Designing a minibinder against a DUF5666 protein

A phenylalanine on one of the target's strands marks this binding site, where side chains from two binder helices meet it in the starting model. The target is a DUF5666 domain-containing protein from unclassified Acidobacteriota, possibly shown here as a single domain. The binder has 87 residues.

Target: MKAFRTFIWLAVVAMAAPAAAHHGRGQSFDMKKQVTLKGSVSQVKWQNPHVLIFIDVTDDNGKMVTWGFENSNVHTLATQGYNRNTLKVGQPVTAIVNPATNGEPLGIIVKVILADGKEIMSRERGNPVD

Starting binder: MSPKEKLIEAIEDLQQAQDQVLYQGFRTEYRALMRVLNAARDDGSEAAQEVARETKERMAALFAKYDRIYAEMDRAFDELLERVRRQ

Every verdict on binding, like every structure, comes from computation rather than measurement.

The phenylalanine is target F54. Binder helix 1 runs past it, from the loop holding target P49 and H50 to the strand holding target K63 to G68, while helix 2 lies against target Q43 and K45. All mutations are in the binder. Each mutant is built on and compared with the reference, the best design so far, beginning with the starting binder. Mutations carry forward only when their mutant becomes the reference.

1. What do V21W and R31L do on helix 1? V21 has no steady target contact, while R31 rests on target Q27 and L106 and forms a salt bridge with target E70. Prediction: the pair is expected to hurt. The mutant cannot be placed reliably on the target, so contacts cannot show which mutation is responsible.

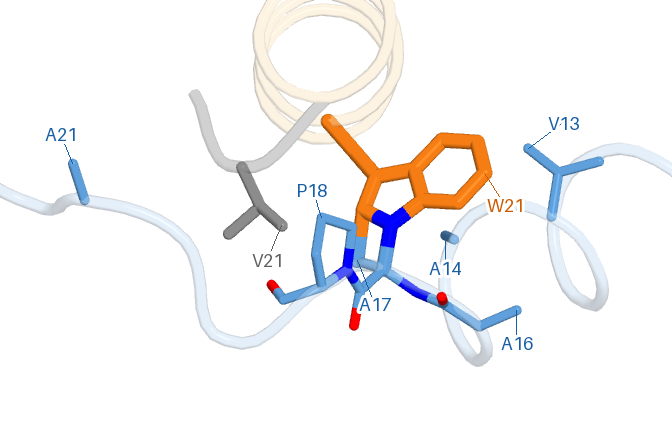
Binder V21W near target A14 and A17, with the old side chain gray, the new one orange and target residues blue. Here and below, any dashes link polar atoms that lie close in one sampled model; the text goes by what most predictions agree on, which may be fewer bonds.

2. How do Q18S and M34V fare on the same helix? Q18 makes no lasting contact, and M34 sits against target F54, W67, G68 and L106. Prediction: a loss, with no dependable bound model. Short, branched valine may fail to fill the space that methionine reaches, though Q18S could contribute.

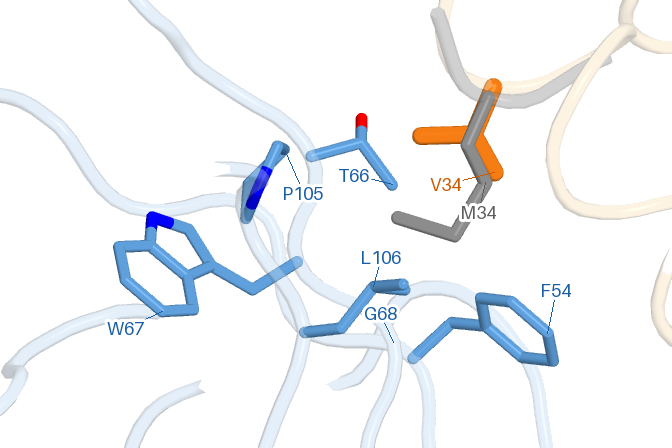
Binder M34V among target F54, W67, G68 and L106.

3. What follows from L22Y with R41V, both on helix 1? L22 has no regular partner. R41 forms a salt bridge with target D56, leans on target M64 and hydrogen-bonds to target T66. Prediction: this is expected to be a much weaker binder. Its placement is uncertain, but valine can make neither polar contact, so R41V is the likelier cause.

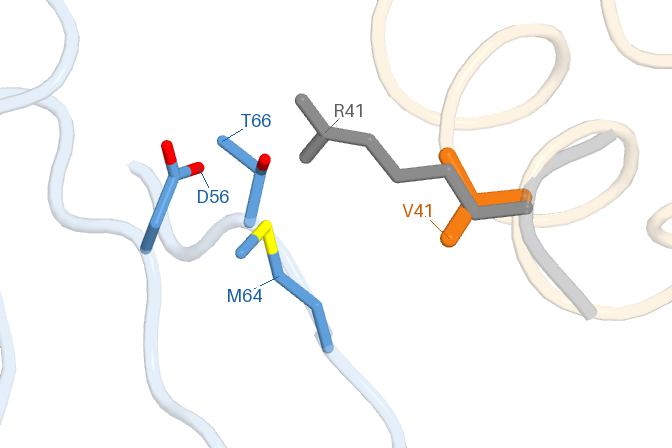
Binder R41V beside target D56, M64 and T66, with the mutant laid onto the reference pose.

4. What about G25V and D42A on helix 1? G25 has no steady contact, and D42 pairs its charge with target K63. Prediction: a gain, and this mutant becomes the reference. V25 grazes target A17 and A20, while A42 only brushes target K63. Replacing glycine and aspartate, both poor helix formers, may steady the helix, but neither mutation is tested alone.

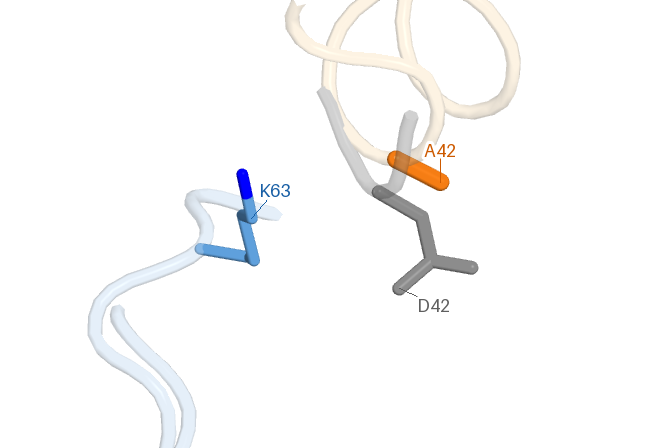
Binder D42A next to target K63.

5. How does helix 2 respond to D67W and Y70N? D67 makes a salt bridge with target K45, and Y70 lies against target Q47. Prediction: a large loss. No reliable pose emerges. Trading a charge partner of the lysine for a bulky ring could be costly, although the two mutations are not separated here.

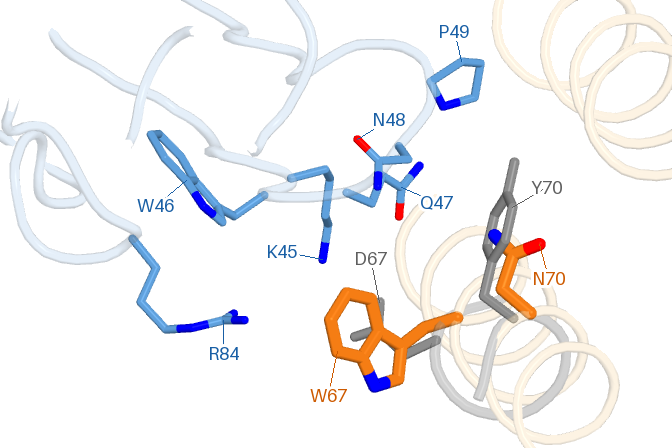
Binder D67W and Y70N near target K45, W46 and Q47.

6. What happens when Y70N comes with L14E instead? Y70 rests on target Q47, and L14 on helix 1 has no steady contact. Prediction: this is expected to be a much stronger binder, and it becomes the reference. N70 hydrogen-bonds to target K45 while staying against target Q47, and E14 skims target F7. The pose shifts, adding packing between binder Y23 and target L52 and E70. The small amide may allow a closer fit, though the credit belongs to the pair. The result also points toward D67W as the trouble in mutant 5.

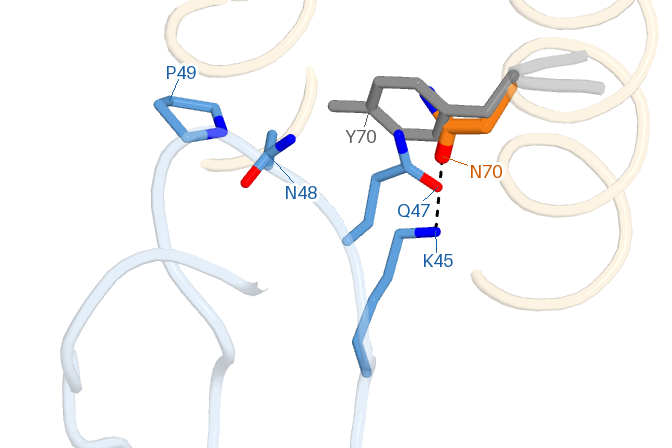
Binder Y70N beside target K45 and Q47.

7. What does Y23N do by itself? This helix 1 tyrosine nestles against target P49, H50, L52 and E70, and hydrogen-bonds to that glutamate. Prediction: it is expected to hurt badly. N23 keeps only target P49, the binder moves, and binder D67 and N70 lose their bonds to target K45. Asparagine is probably too short to replace either the ring's packing or the hydroxyl's bond.

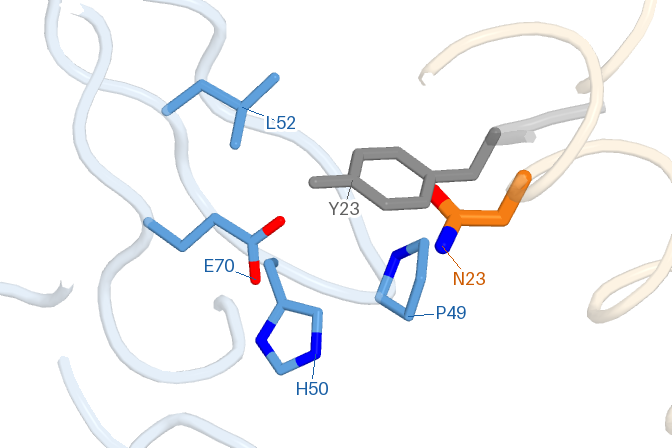
Binder Y23N with target P49, H50, L52 and E70.

8. How do M34Y and M73Q compare with the reference? M34 touches target F54, W67 and L106, and M73 on helix 2 touches target L10. Prediction: weaker binding is expected. Y34 meets target F54 and T66 but leaves the other partners, and Q73 has no steady contact. A rigid ring may fit less well than flexible methionine, or the lost hydrophobic contact at binder position 73 may matter.

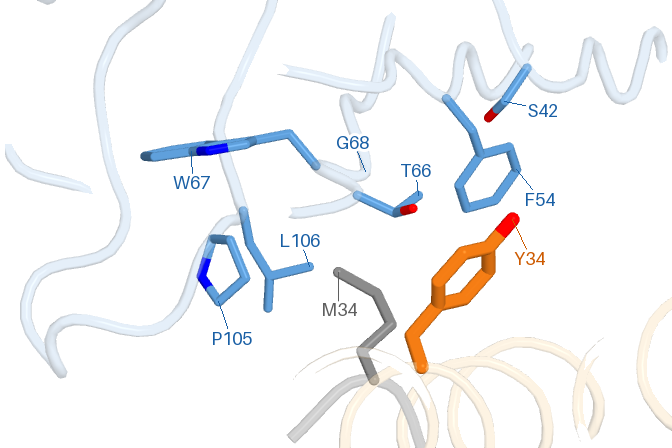
Binder M34Y among target F54, T66, W67 and L106.

9. What comes of the conservative pair V21L and E72D? V21 lies on target A14 and A17, while E72 on helix 2 just brushes target T6 and W9. Prediction: little change, so the reference stays. Neither new side chain holds a contact, and binder Y23 loses its packing against target E70. The old contacts apparently contribute little.

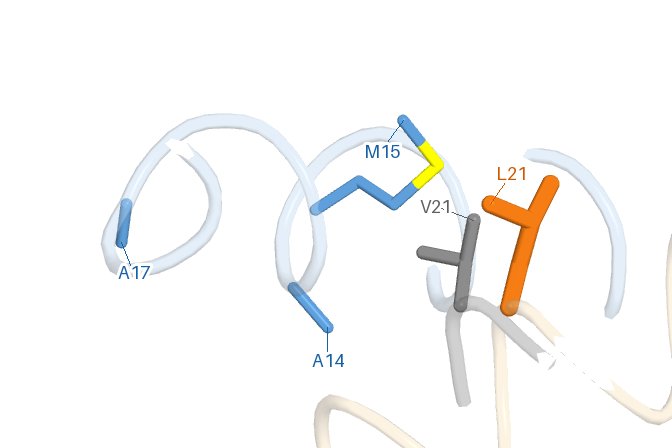
Binder V21L near target A14, M15 and A17.

10. What is the effect of L37Y on helix 1? In the reference, L37 only grazes target T66. Prediction: a large loss. Y37 touches that threonine just as lightly, but the pose shifts. Binder R31 loses its hydrogen bond to target Q27, and binder N70 bonds to the backbone of target N48 instead of target K45. Making room for the ring may displace the whole binder.

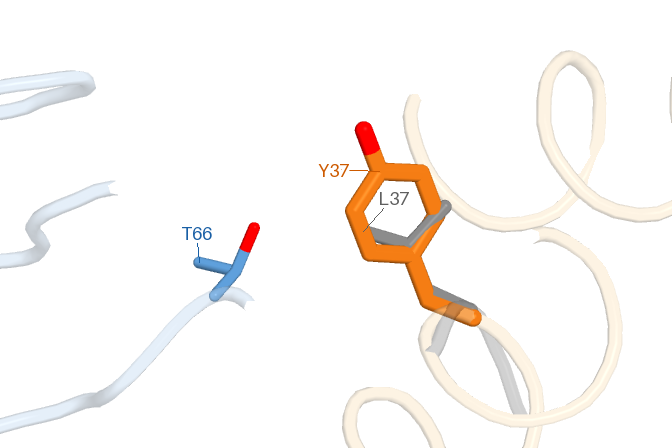
Binder L37Y beside target T66, with the reference binder laid onto the mutant's pose.

11. Where do I69V and N70H on helix 2 lead? I69 rests on target W9, while N70 hydrogen-bonds to target K45 and touches target Q47. Prediction: a much weaker binder is expected. V69 loses its contact, H70 merely skims target Q47, and in the shifted pose binder R31 no longer bonds to target Q27. Histidine may not reproduce the amide's geometry, though the shorter valine could share the blame.

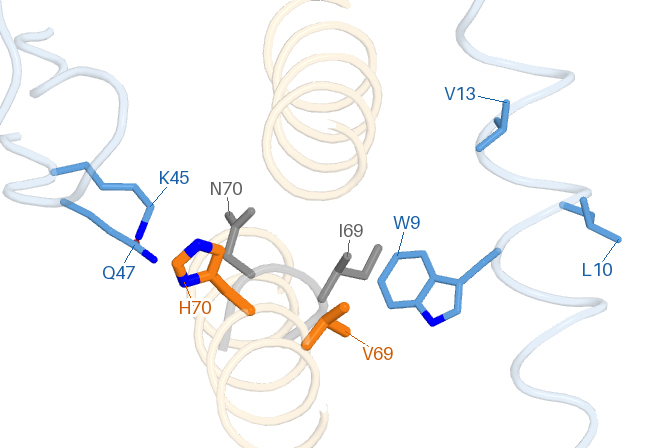
Binder I69V and N70H with target W9, K45 and Q47.

12. What do R35K and D74L bring? R35 on helix 1 forms a salt bridge with target E104, and D74 on helix 2 lightly touches target Q47. Prediction: together they are expected to hurt. Neither replacement keeps a steady contact, and binder F63 and N70 lose their packing and hydrogen bond, respectively, with target K45. Lysine may lack arginine's reach here, but its effect cannot be separated from that of D74L.

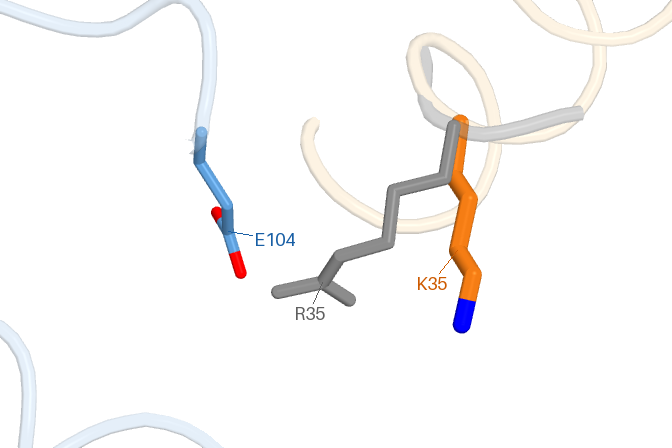
Binder R35K next to target E104.

13. How does the target receive two added acids, Q20E and N70D? Q20 on helix 1 lies against target P49, while N70 bonds to target K45 and rests on target Q47. Prediction: a loss. D70 forms a salt bridge with the lysine but leaves the glutamine, E20 has no steady contact, and binder Y23 stops packing against target E70. The new charge pair seemingly does not repay the lost packing.

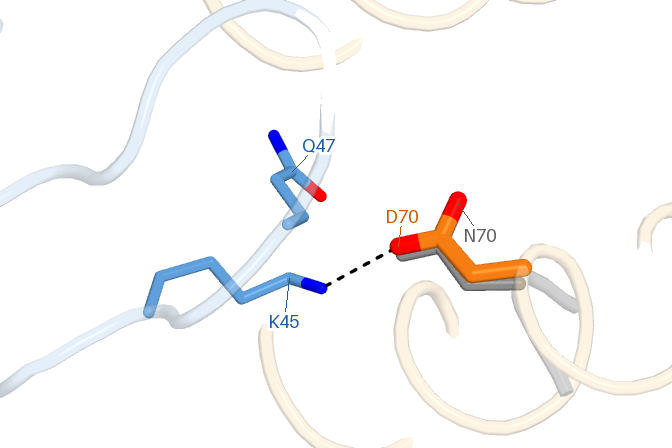
Binder N70D with target K45 and Q47.

14. What results from R31I with A42W? R31 hydrogen-bonds to target Q27 and lies against both it and target L106, while A42 brushes target K63. Prediction: this is expected to be a weaker binder. I31 keeps only target L106, and W42 gains packing and a backbone hydrogen bond with target K63. Binder F63 and N70 lose contacts with target K45, which may outweigh those additions. Either mutation could be responsible.

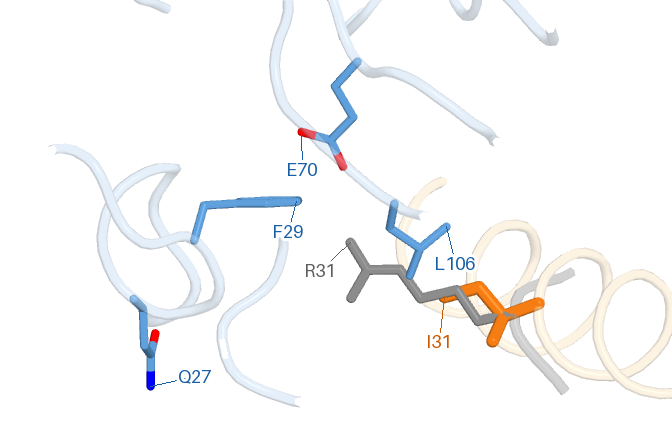
Binder R31I near target Q27, E70 and L106.

15. And R31K alone, replacing the arginine that touches target Q27 and L106? Prediction: essentially no change, and the reference is kept. K31 retains the hydrogen bond to the glutamine and the packing against the leucine, and adds a salt bridge with target E104. Exposed salt bridges often add little, which may be the case here.

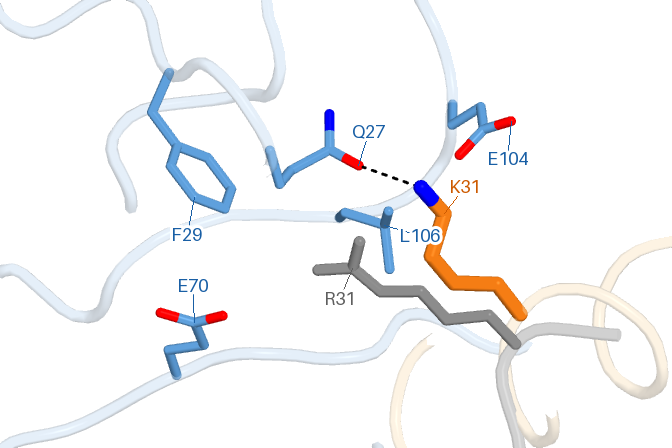
Binder R31K with target Q27, E104 and L106.

16. How does F63W fare on helix 2? F63 sits against target Q43, K45 and F54. Prediction: it is expected to hurt. W63 keeps those partners, reaches target L52 and hydrogen-bonds to target Q43. However, target K45 loses its packing with binder F26 and its hydrogen bond with binder N70, suggesting that the larger ring disturbs its neighbours.

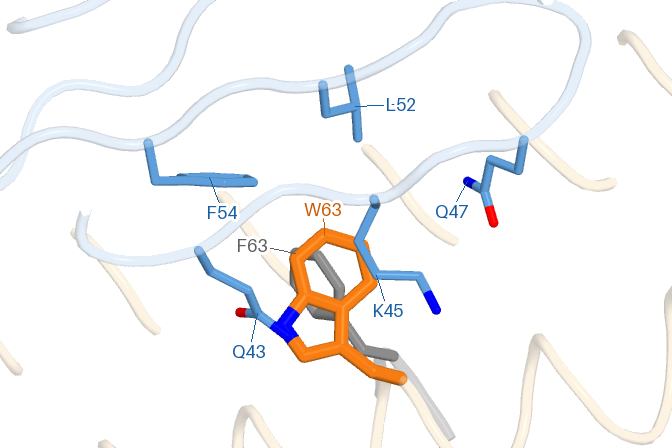
Binder F63W among target Q43, K45, L52 and F54.

17. What does R31F do, given the arginine's hydrogen bond to target Q27 and contact with target L106? Prediction: a gain, making this mutant the reference. F31 lies against target F54 and L106. New packing joins binder D19, M34 and F63 to target N48, T66 and V44, respectively. Some contacts go, including the salt bridge from binder R27 to target E70. The ring probably suits this hydrophobic patch because it spans both residues, which isoleucine in mutant 14 does not.

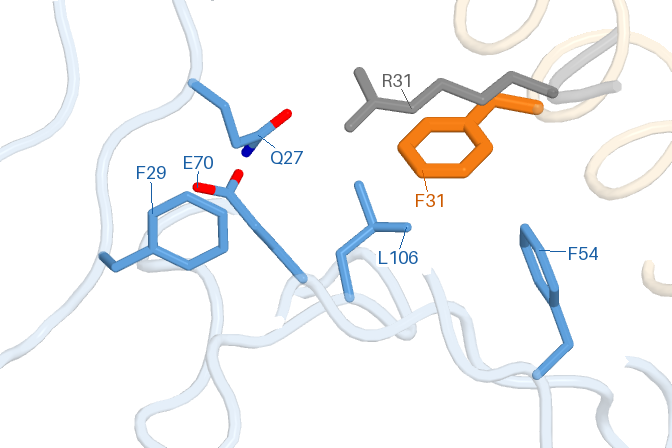
Binder R31F with target Q27, F54 and L106.

18. What happens with N38I and N70Y? N38 on helix 1 touches target V65 and hydrogen-bonds to the backbone of target T66, while N70 engages target K45 and Q47. Prediction: a large loss, with no trustworthy pose. Isoleucine's side chain cannot bond to the strand's backbone, and N70Y undoes part of mutant 6, so both may contribute.

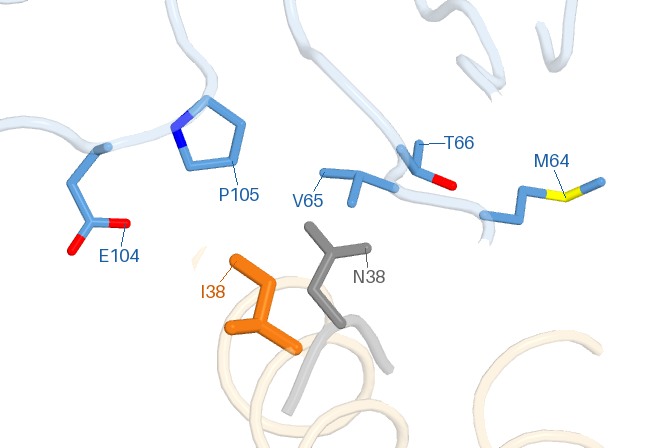
Binder N38I near target V65 and T66, with the mutant laid onto the reference pose.

19. What does F63S change? F63 now lies against target Q43, V44 and K45. Prediction: a weaker binder is expected. S63 hydrogen-bonds to target Q43 and K45, and salt bridges appear elsewhere, but binder N70 leaves target K45 and Q47, and binder M34 leaves target W67. Since tryptophan is also a predicted loss, phenylalanine's size seems to suit this spot.

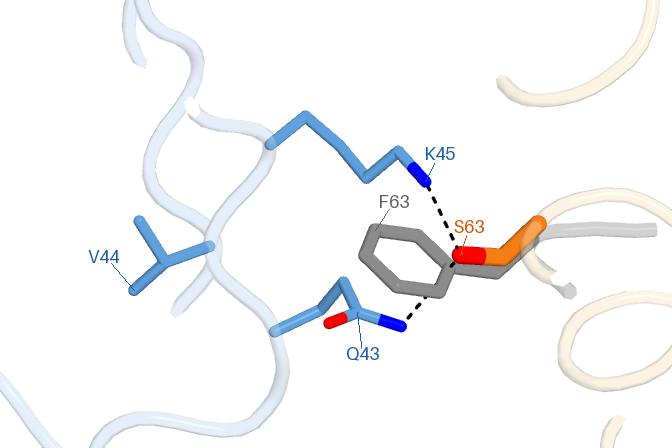
Binder F63S beside target Q43, V44 and K45.

The best design overall is mutant 17, which carries L14E, G25V, R31F, D42A and Y70N. Its interface is modelled with confidence, and it is expected to be a much stronger binder than the start.

Final binder: MSPKEKLIEAIEDEQQAQDQVLYQVFRTEYFALMRVLNAARADGSEAAQEVARETKERMAALFAKYDRINAEMDRAFDELLERVRRQ

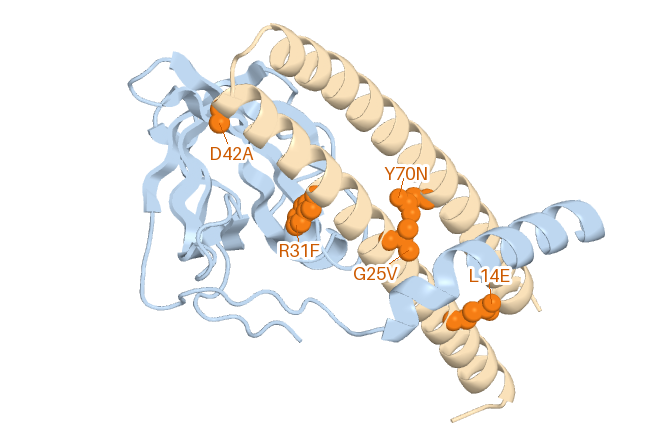
The whole final complex, with the target pale blue, the binder pale orange and side chains that differ from the start as orange spheres.

The predictions favor a binder that covers the hydrophobic surface around target F54 and L106 with well-fitted side chains. That means phenylalanine at binder position 31, where a positive charge is dispensable, and probably methionine at 34. They also favor tyrosine at binder position 23, against target P49, H50, L52 and E70, and phenylalanine at binder position 63, along target Q43 to K45.

Around this core, the favored polar contacts run from binder N38 and R41 to target T66, and from binder N70 to target K45, although the evidence comes from paired mutations. That last hydrogen bond disappears in many predicted losses and may signal a well-seated binder. Keeping binder R35 and D67 also looks prudent. The predictions argue against shrinking binder Y23 to asparagine, placing tyrosine at binder position 37, or swapping binder F63 for tryptophan or serine. Extra contacts at one position are not expected to help when they unsettle the rest of the interface.